The surface this nanobody covers on its target, a DUF3168 domain-containing protein, is mostly helical. One helix presents a hydrophobic strip of isoleucine, alanine and leucine edged by glutamates, and a second helical segment and nearby loops complete the patch.

Target sequence: MIEPLVKARIGNLAGGRVFPGIAPAGTKPPYITYTRVSGSRDWTLAGPSGALMAAVQVNAWAATPKEAAEIMEAALALLSPAGDDFACTGADDVPAVDDELTTKLHGAALEFSFIR

Starting nanobody: EVQLVESGGRLVRTGGSLRLSCAASGFTGSIKNVGWFRQAPGKEREVVAAINVRDGRTWHADFVKGRFTISRDNAKNTVYLQMNSLKPEDTAVYYCAAAVLGSPADREYLYSYWGQGTQVTVSS

In silico complex, binder last:
């Protein structure tokens, strides 16, 4: 599974508030959520290559747009290098989620593509 | 992977001095800032001082200015915190942390690597 490997790289950002899927109720900003949004097996002309490809959406939630963007830039820097765990093949912009009247949170999001 | 190991924390008397060390290992080329944080029992962790390890620019919290000095030895991949004129209120666990971007004065939310901490106790 790719999600624990993503957590291992970014788990200390946002004061350690990094959660799969949905953050616990009452979580104070800033925090990060991440969700696997796709997975597939790589194919070659000779059949399956054995490579696993996955996409993970990472969201940074913060009290200001600047903080959300800074946290996402740090996540990008941590996830981009290739390692023994995976290689990052891309990061695509996801439409920003703006504040809500009651939460006053600002979001930044990227969809990261990995191969392992 | 970056690993940070603090050392040098101990019991000292009020007015005394102490030098903390933070040794970095692993893939340290990605590190931009190293900071010293502290956490006293029942209090939030707070930044004490930080240094940009690439250009040497420093930042110190107002409550430690004139008493604490952060410095670096790039040949040893080590950052130091010299603590002088220690007071009982300086008693805390001191943590070394590193960030891959930002500035030395940035809050903890950008620090991605953390040591396990070293205890400093200042007696009356």
């Amino acid at each position: 599974m790719i999600e624990p490997l993503v957590k291992a790289r970014i788990g200390n950002l946002a004061g350690g508030r990094v959660f799969p899927g949905i953050a616990p109720a009452g979580t104070k900003p800033p925090y990060i959520t991440y969700t696997r949004v796709s997975g597939s097996r790589d194919w070659t002309l000779a059949g399956p290559s054995g490579a696993l490809m996955a996409a993970v959406q990472v969201n940074a939630w913060a009290a200001t747009p600047k903080e959300a963007a800074e946290i996402m830039e740090a996540a990008l820097a941590l996830l981009s290098p290739a390692g023994d765990d995976f290689a990052c093949t891309g990061a695509d912009d996801v439409p920003a989620v703006d504040d809500e009247l009651t939460t006053k949170l600002h979001g930044a999001a990227l969809e990261f593509s990995f191969i392992r | 992977e970056v690993q940070l190991v603090e050392s040098g924390g101990r019991l000292v008397r009020t007015g005394g001095s102490l030098r903390l060390s933070c040794a970095a290992s692993g893939f340290t080329g990605s590190i931009k800032n190293v900071g010293w944080f502290r956490q006293a029992p029942g209090k939030e962790r707070e930044v004490v001082a930080a240094i940009n390890v690439r250009d040497g620019r420093t930042w110190h919290a107002d409550f430690v200015k004139g008493r604490f000095t952060i410095s670096r030895d790039n040949a040893k991949n080590t950052v130091y915190l010299q603590m002088n004129s220690l007071k009982p209120e300086d008693t805390a666990v001191y943590y070394c942390a590193a960030a891959v971007l930002g500035s030395p004065a940035d809050r903890e939310y950008l620090y991605s690597y953390w040591g396990q901490g070293t205890q400093v106790t200042v007696s009356s």

Numbering runs sequentially along each chain, without an antibody scheme. All structures and outcomes here come from computational prediction, and none has been confirmed by experiment.

The binder works mainly through CDR3, which lies against the target helix from Glu67 to Leu78 and reaches across to target Asn12, Leu13, Ala14 and Pro30. Each trial edits the best design so far, the incumbent, and is compared with it.

Trial 1 is Y111F, which removes the hydroxyl from a CDR3 tyrosine that only grazes target Asn12. The edit is expected to reduce affinity. The variant has no reliable placement on the target, and so faint an original contact does not explain the loss.

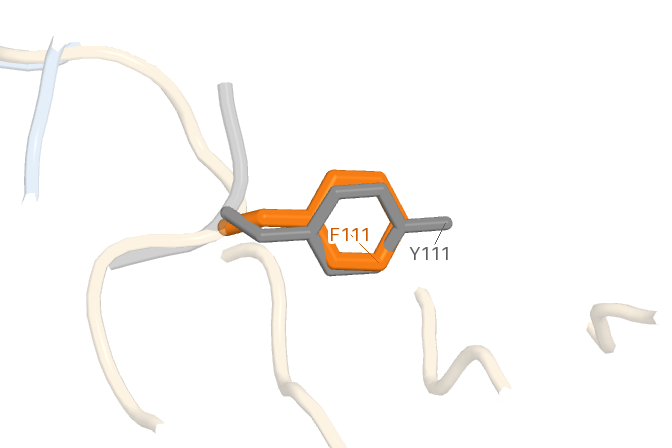
Y111F is overlaid on the incumbent's pose, with the old side chain gray and the new one orange; target residues, blue in the close-ups, are too distant to appear here. Throughout, dashed lines are the polar contacts of just the one model drawn; the text goes by what most predictions agree on, which may be fewer bonds.

Trial 2 makes Y109K. Binder Tyr109 lies against target Ala14, Pro30, Glu67 and Ile71, hydrogen bonds to Glu70, and shares a backbone hydrogen bond with Ala14. Lysine is expected to reduce affinity, and its contacts cannot be assigned with confidence. A positive charge might seem suited to the nearby glutamates, but a flexible chain probably cannot replace the broad packing surface of the ring.

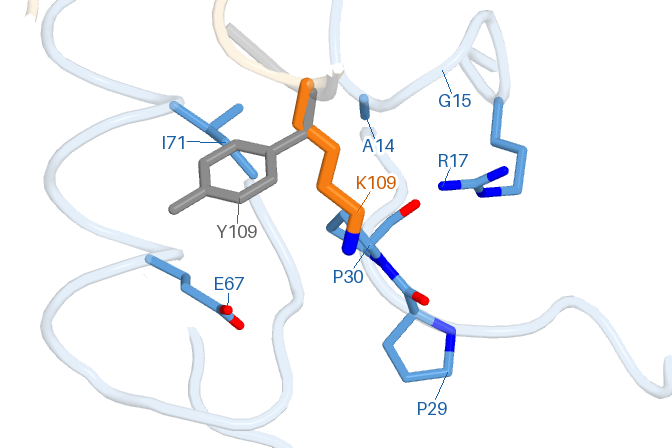
Y109K is overlaid on the incumbent's pose near target Ala14, Pro30, Glu67 and Ile71.

Trial 3 combines E108N, Y109I and S112L. Besides Tyr109, this replaces binder Glu108, which brushes target Gly15, and Ser112, which rests on target Leu13 and Leu78 and makes a backbone hydrogen bond to Asn12. Together the edits are expected to reduce affinity. No dependable binding geometry emerges. Losing the aromatic ring is a plausible cause, though the effects cannot be separated.

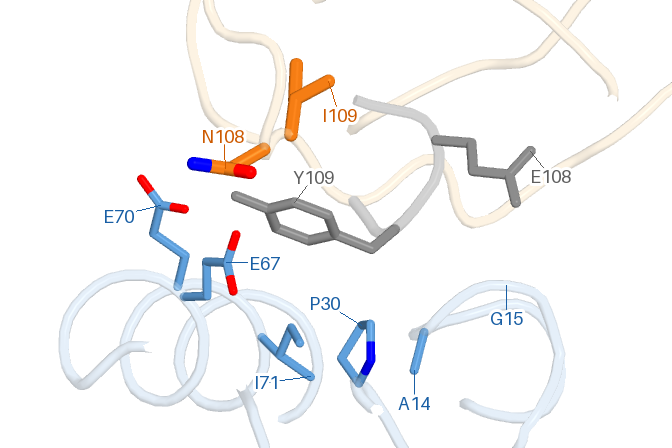
Y109I and E108N are superimposed on the incumbent's pose beside target Ala14, Gly15, Pro30 and Glu70.

Trial 4 moves to CDR2 with D55G, at an aspartate that has no persistent contact with the target. The expected effect is reduced affinity, and the complex becomes uncertain. The contacts offer no explanation, although glycine could loosen the loop.

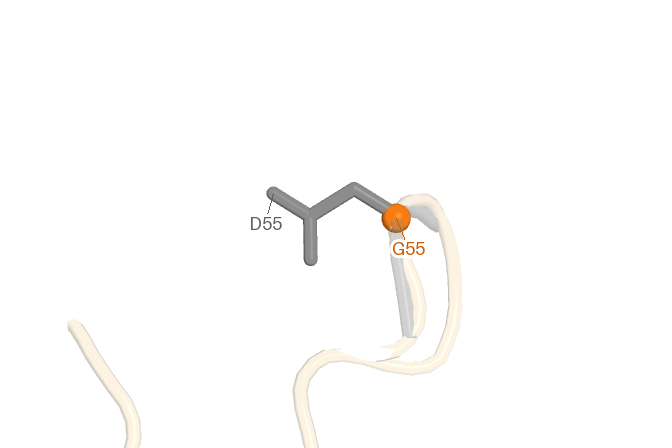
D55G is overlaid on the incumbent's pose, with no target residue near enough to draw.

In trial 5, Y109F, L110T and S112R change the binder tyrosine bonded to target Glu70, the leucine resting against that same glutamate, and the serine beside target Leu13 and Leu78. This set is expected to reduce affinity, and the new contacts are unresolved. Phenylalanine lacks the hydroxyl, threonine offers less nonpolar surface, and arginine brings bulk and charge to a hydrophobic spot. Any of these could contribute.

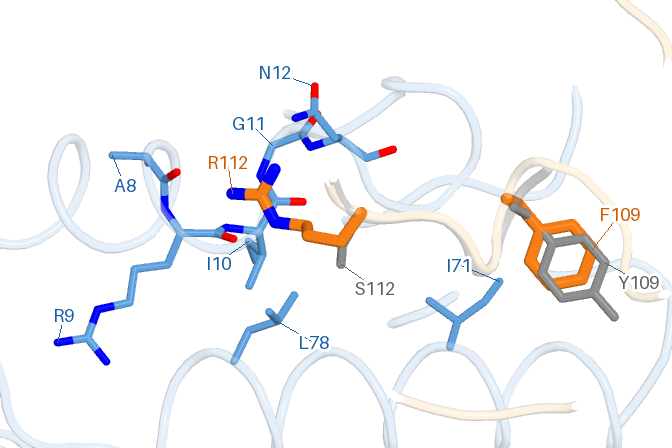
Y109F and S112R are shown on the incumbent's pose with target residues including Arg9, Asn12, Ile71 and Leu78.

Trial 6 is the single edit L110N, at the binder leucine that leans on target Glu70. Asparagine is expected to reduce affinity and leaves the binder without a clear orientation. A glutamate has a nonpolar stem beneath its charged tip, and leucine may cover that stem better than a polar amide can.

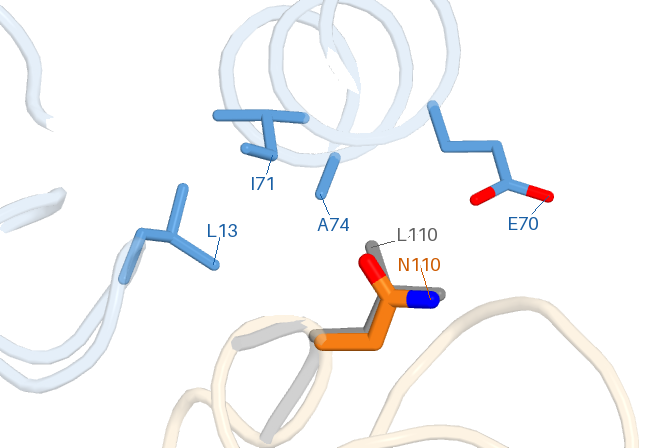
L110N is overlaid on the incumbent's pose among target Leu13, Glu70, Ile71 and Ala74.

Trial 7 brings together V53L, A105Y and Y109H. Binder Val53 in CDR2 and Ala105 in CDR3 make no lasting target contact, whereas Tyr109 spans the target's loops and helix. The combination is expected to reduce affinity, with no trustworthy placement. Histidine's smaller, more polar ring may bridge that gap poorly, but the other edits cannot be excluded.

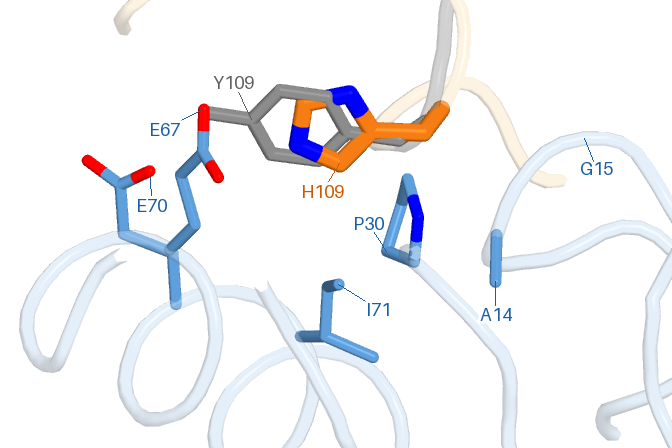
Y109H is superimposed on the incumbent's pose near target Ala14, Pro30, Glu70 and Ile71.

Trial 8 installs aromatic replacements through Y109W, L110Y and Y113F. The original binder residues at 109 and 110 meet around target Glu70, while Tyr113 lies on target Leu78. Reduced affinity is expected, and the variant's contacts remain uncertain. Larger neighboring rings might crowd the helix, though no single edit can be blamed.

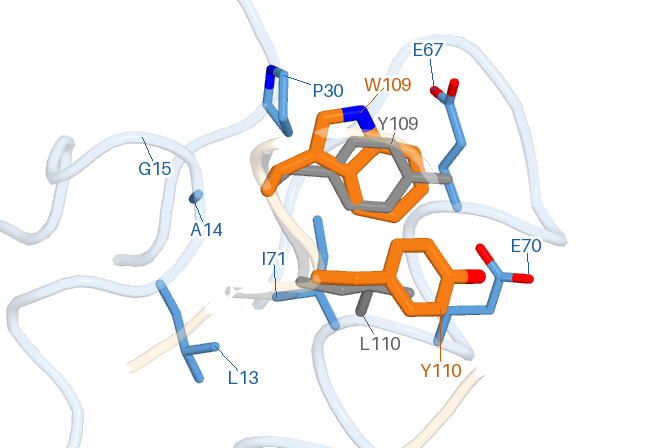
Y109W and L110Y are shown on the incumbent's pose with target Leu13, Ala14, Pro30, Glu70 and Ile71.

Trial 9 makes S112I alone, where the binder's serine sits against target Leu13 and Leu78 and has its backbone hydrogen bond to Asn12. The edit is expected to reduce affinity. No convincing bound arrangement results. Isoleucine matches the leucines chemically, so the likelier problem is size: a branched side chain may hold the backbone away from Asn12.

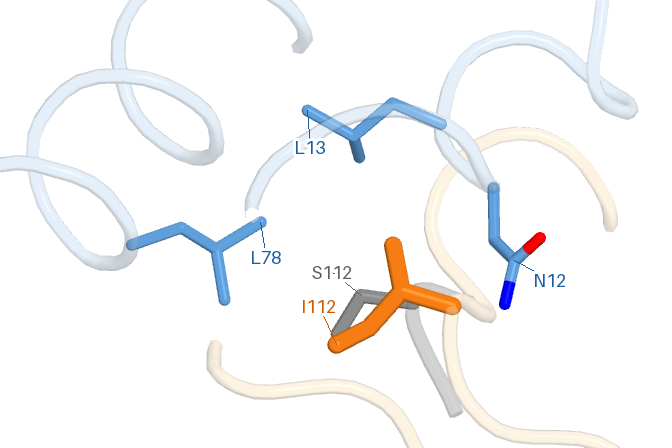
S112I is shown with target Asn12, Leu13 and Leu78.

Trial 10 isolates L110Y, exchanging the leucine against target Glu70 for a tyrosine. This is expected to reduce affinity, and the ring's position cannot be established. Taken with the asparagine result, it suggests that the site prefers a medium-sized aliphatic side chain.

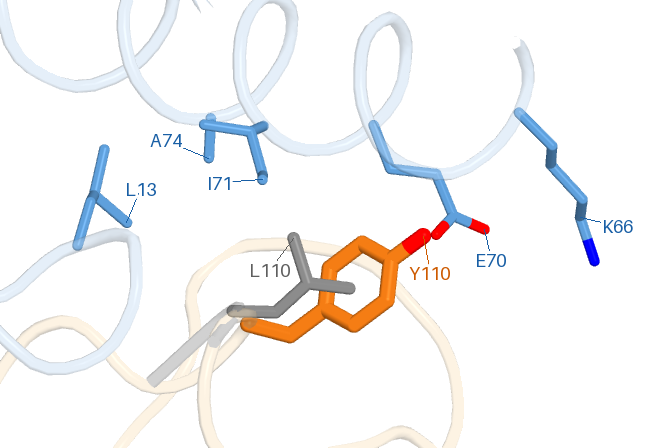
L110Y is overlaid on the incumbent's pose beside target Lys66, Glu70, Ile71 and Ala74.

Trial 11 is V100F, at a CDR3 valine in light contact with target Ala74, Ala77 and Leu78. The larger residue is expected to reduce affinity and gives no well-defined complex. Loose contact does not always mean spare room, and phenylalanine may overfill the space above the helix.

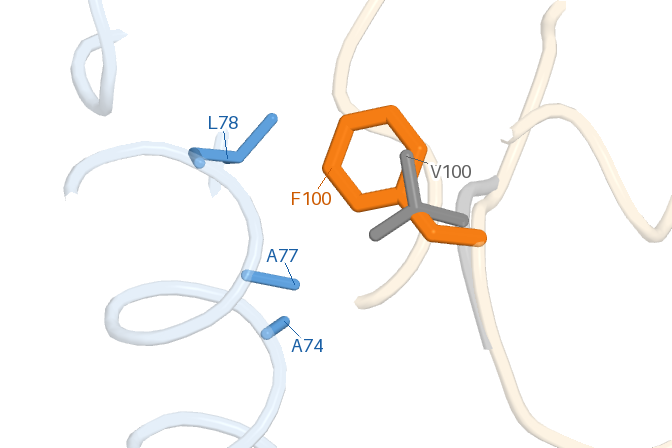
V100F is superimposed on the incumbent's pose next to target Ala74, Ala77 and Leu78.

Trial 12 is Y113Q, replacing the binder tyrosine that lies on target Leu78. The edit is expected to enhance affinity, and this variant replaces the starting design as incumbent. Gln113 gives up the Leu78 contact and only skims target Asn12, so its own contacts do not explain the gain. CDR3 may settle a little differently, since binder Leu110 now reaches target Ile71 as well as Glu70.

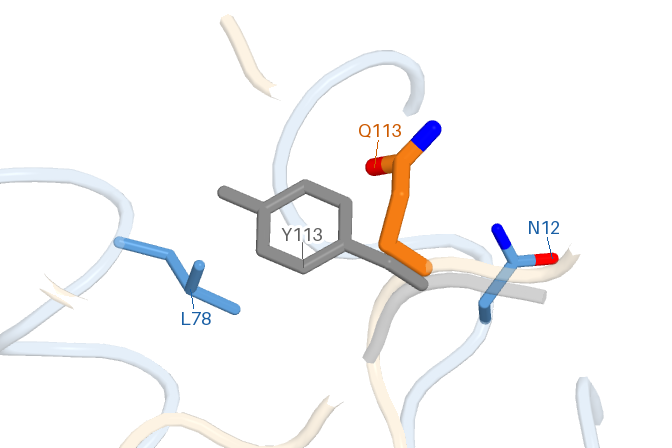
Y113Q is shown with target Asn12 and Leu78.

Trial 13 applies L110N with Gln113 in place, removing a leucine that touches target Glu70 and Ile71. Here the edit is expected to reduce affinity sharply. The binder can no longer be placed reliably. As in trial 6, a polar amide is probably a poor substitute for nonpolar packing.

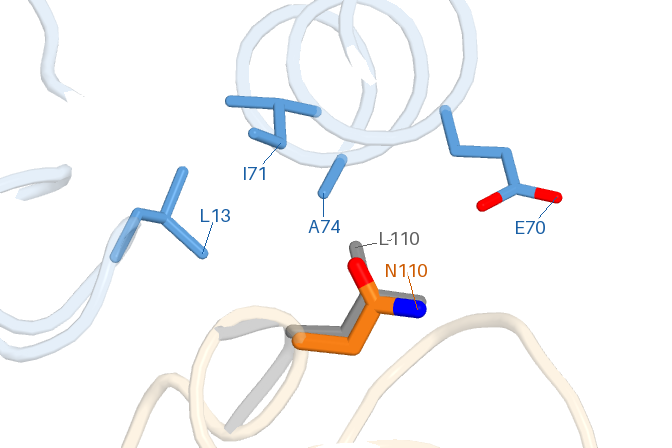
L110N is shown among target Leu13, Glu70, Ile71 and Ala74.

Trial 14 rewrites consecutive binder residues with Y109V, L110W and Y111D. Tyr109 bridges target Ala14, Pro30 and the helix, Leu110 covers Glu70 and Ile71, and Tyr111 lightly meets Asn12 and Leu13. A large reduction in affinity is expected, with no credible bound geometry. The edits shrink one contact residue, enlarge the next and add negative charge near an acidic surface, so several causes are possible.

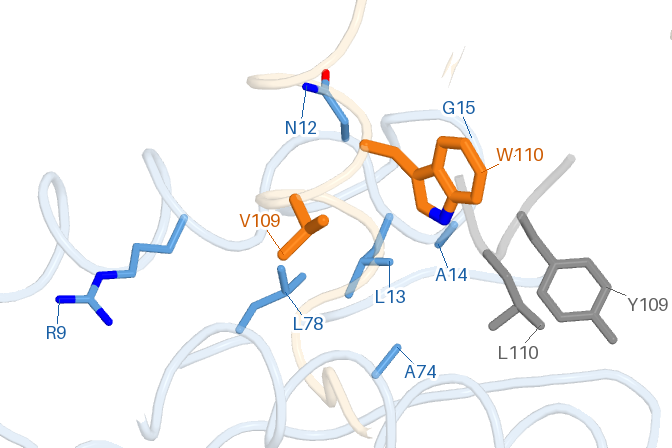
Y109V and L110W are overlaid on the incumbent's pose with target Asn12, Leu13, Ala14, Ala74 and Leu78.

Trial 15 combines T28I, P104G and S112A. Binder Thr28 in CDR1 and Pro104 in CDR3 have no consistent target contact, while Ser112 adjoins target Asn12, Leu13 and Leu78. The set is expected to enhance affinity, so all three edits join Gln113 in the incumbent.

Ala112 keeps the backbone hydrogen bond to Asn12 and the packing against both leucines, and binder Val100 now settles onto target Leu78. Ile28 and Gly104 still make no regular contact. Alanine plausibly suits a tight hydrophobic site by shedding the hydroxyl without adding isoleucine's bulk, and glycine may let CDR3 adjust, but none of these edits is tested alone.

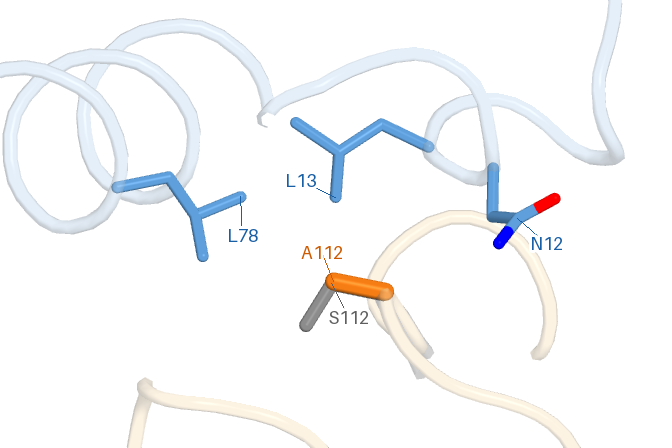
S112A is shown with target Asn12, Leu13 and Leu78.

Trial 16 makes Y109T, at the tyrosine that still packs against target Ala14, Pro30, Glu67 and Ile71 and hydrogen bonds to Glu70. Threonine is expected to reduce affinity greatly, and its contacts are unresolved. It retains a hydroxyl, but probably has neither the reach nor the surface to stand in for tyrosine.

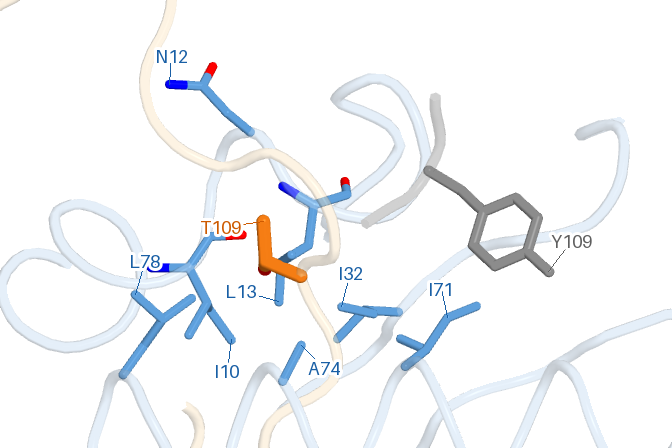
Y109T is superimposed on the incumbent's pose with target residues including Asn12, Leu13, Ile71 and Ala74.

Trial 17 is Q113Y, restoring tyrosine where the binder's glutamine only brushes target Asn12. The reversal is expected to enhance affinity and is carried forward. Tyr113 regains its contact with target Leu78, while binder Ala112 loses its packing on target Leu13 and a salt bridge between binder Glu44 and target Lys28 disappears.

The opposite edit is favored in trial 12, so the preference at 113 appears to depend on the surrounding sequence. Perhaps the edits from trial 15 let the loop accommodate the ring more comfortably, though the contacts alone do not establish this.

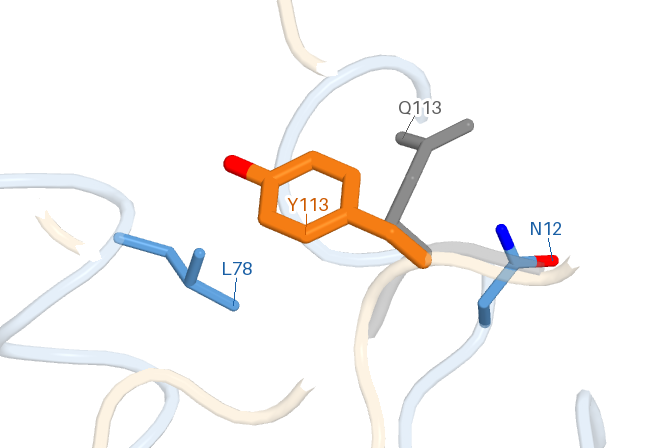
Q113Y is shown with target Asn12 and Leu78.

Trial 18 combines L101E, Y109L and L110F. Binder Leu101 rests on target Glu73 and Ala74, Tyr109 links the target's loops to its helix, and Leu110 lies against Glu70 and Ile71. These edits are expected to reduce affinity substantially, and no reliable interface emerges. Repulsion between the new glutamate and target Glu73, loss of the tyrosine's hydrogen bond to Glu70, and crowding at 110 are all plausible contributors.

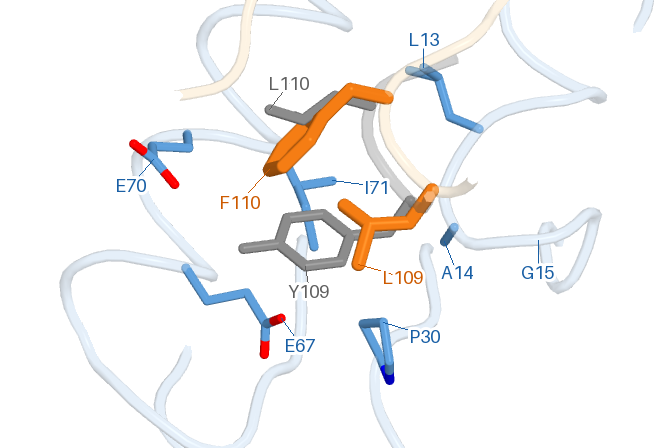
Y109L and L110F are shown near target Leu13, Ala14, Pro30, Glu67, Glu70 and Ile71.

The best design overall is the incumbent from trial 17, which differs from the start by T28I, P104G and S112A. Its predicted affinity is far better than that of the start, although confidence in its modelled interface is only moderate.

Final nanobody: EVQLVESGGRLVRTGGSLRLSCAASGFIGSIKNVGWFRQAPGKEREVVAAINVRDGRTWHADFVKGRFTISRDNAKNTVYLQMNSLKPEDTAVYYCAAAVLGSGADREYLYAYWGQGTQVTVSS

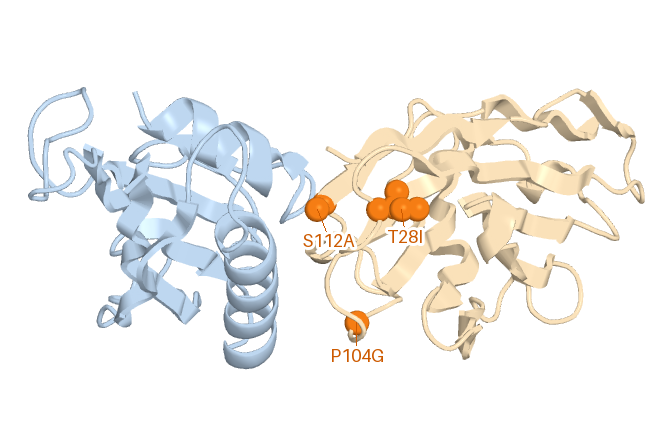
The whole final complex is shown with the target pale blue, the binder pale orange and the side chains that differ from the start as orange spheres.

Against this target, the predictions favor a CDR3 anchored by Tyr109, with its ring between the target's loops and helix, a hydrogen bond to Glu70 and its backbone paired with Ala14. Along the helix they favor moderately sized aliphatic binder residues: Val100 on target Ala77 and Leu78, Leu101 on Glu73 and Ala74, and Leu110 on Glu70 and Ile71. Binder position 112 appears to need a small side chain, such as alanine, that fits against target Leu78 and preserves the backbone hydrogen bond to Asn12. Binder Trp114, in the framework, also covers Asn12 but is never varied, and Tyr113 on target Leu78 is preferred over glutamine only alongside the retained edits.

The predictions argue against replacing binder Tyr109, adding bulk at 100 or 112, and putting a polar or aromatic residue at 110. They also favor keeping binder Asp55 and Tyr111, even though these have little or no direct contact with the target.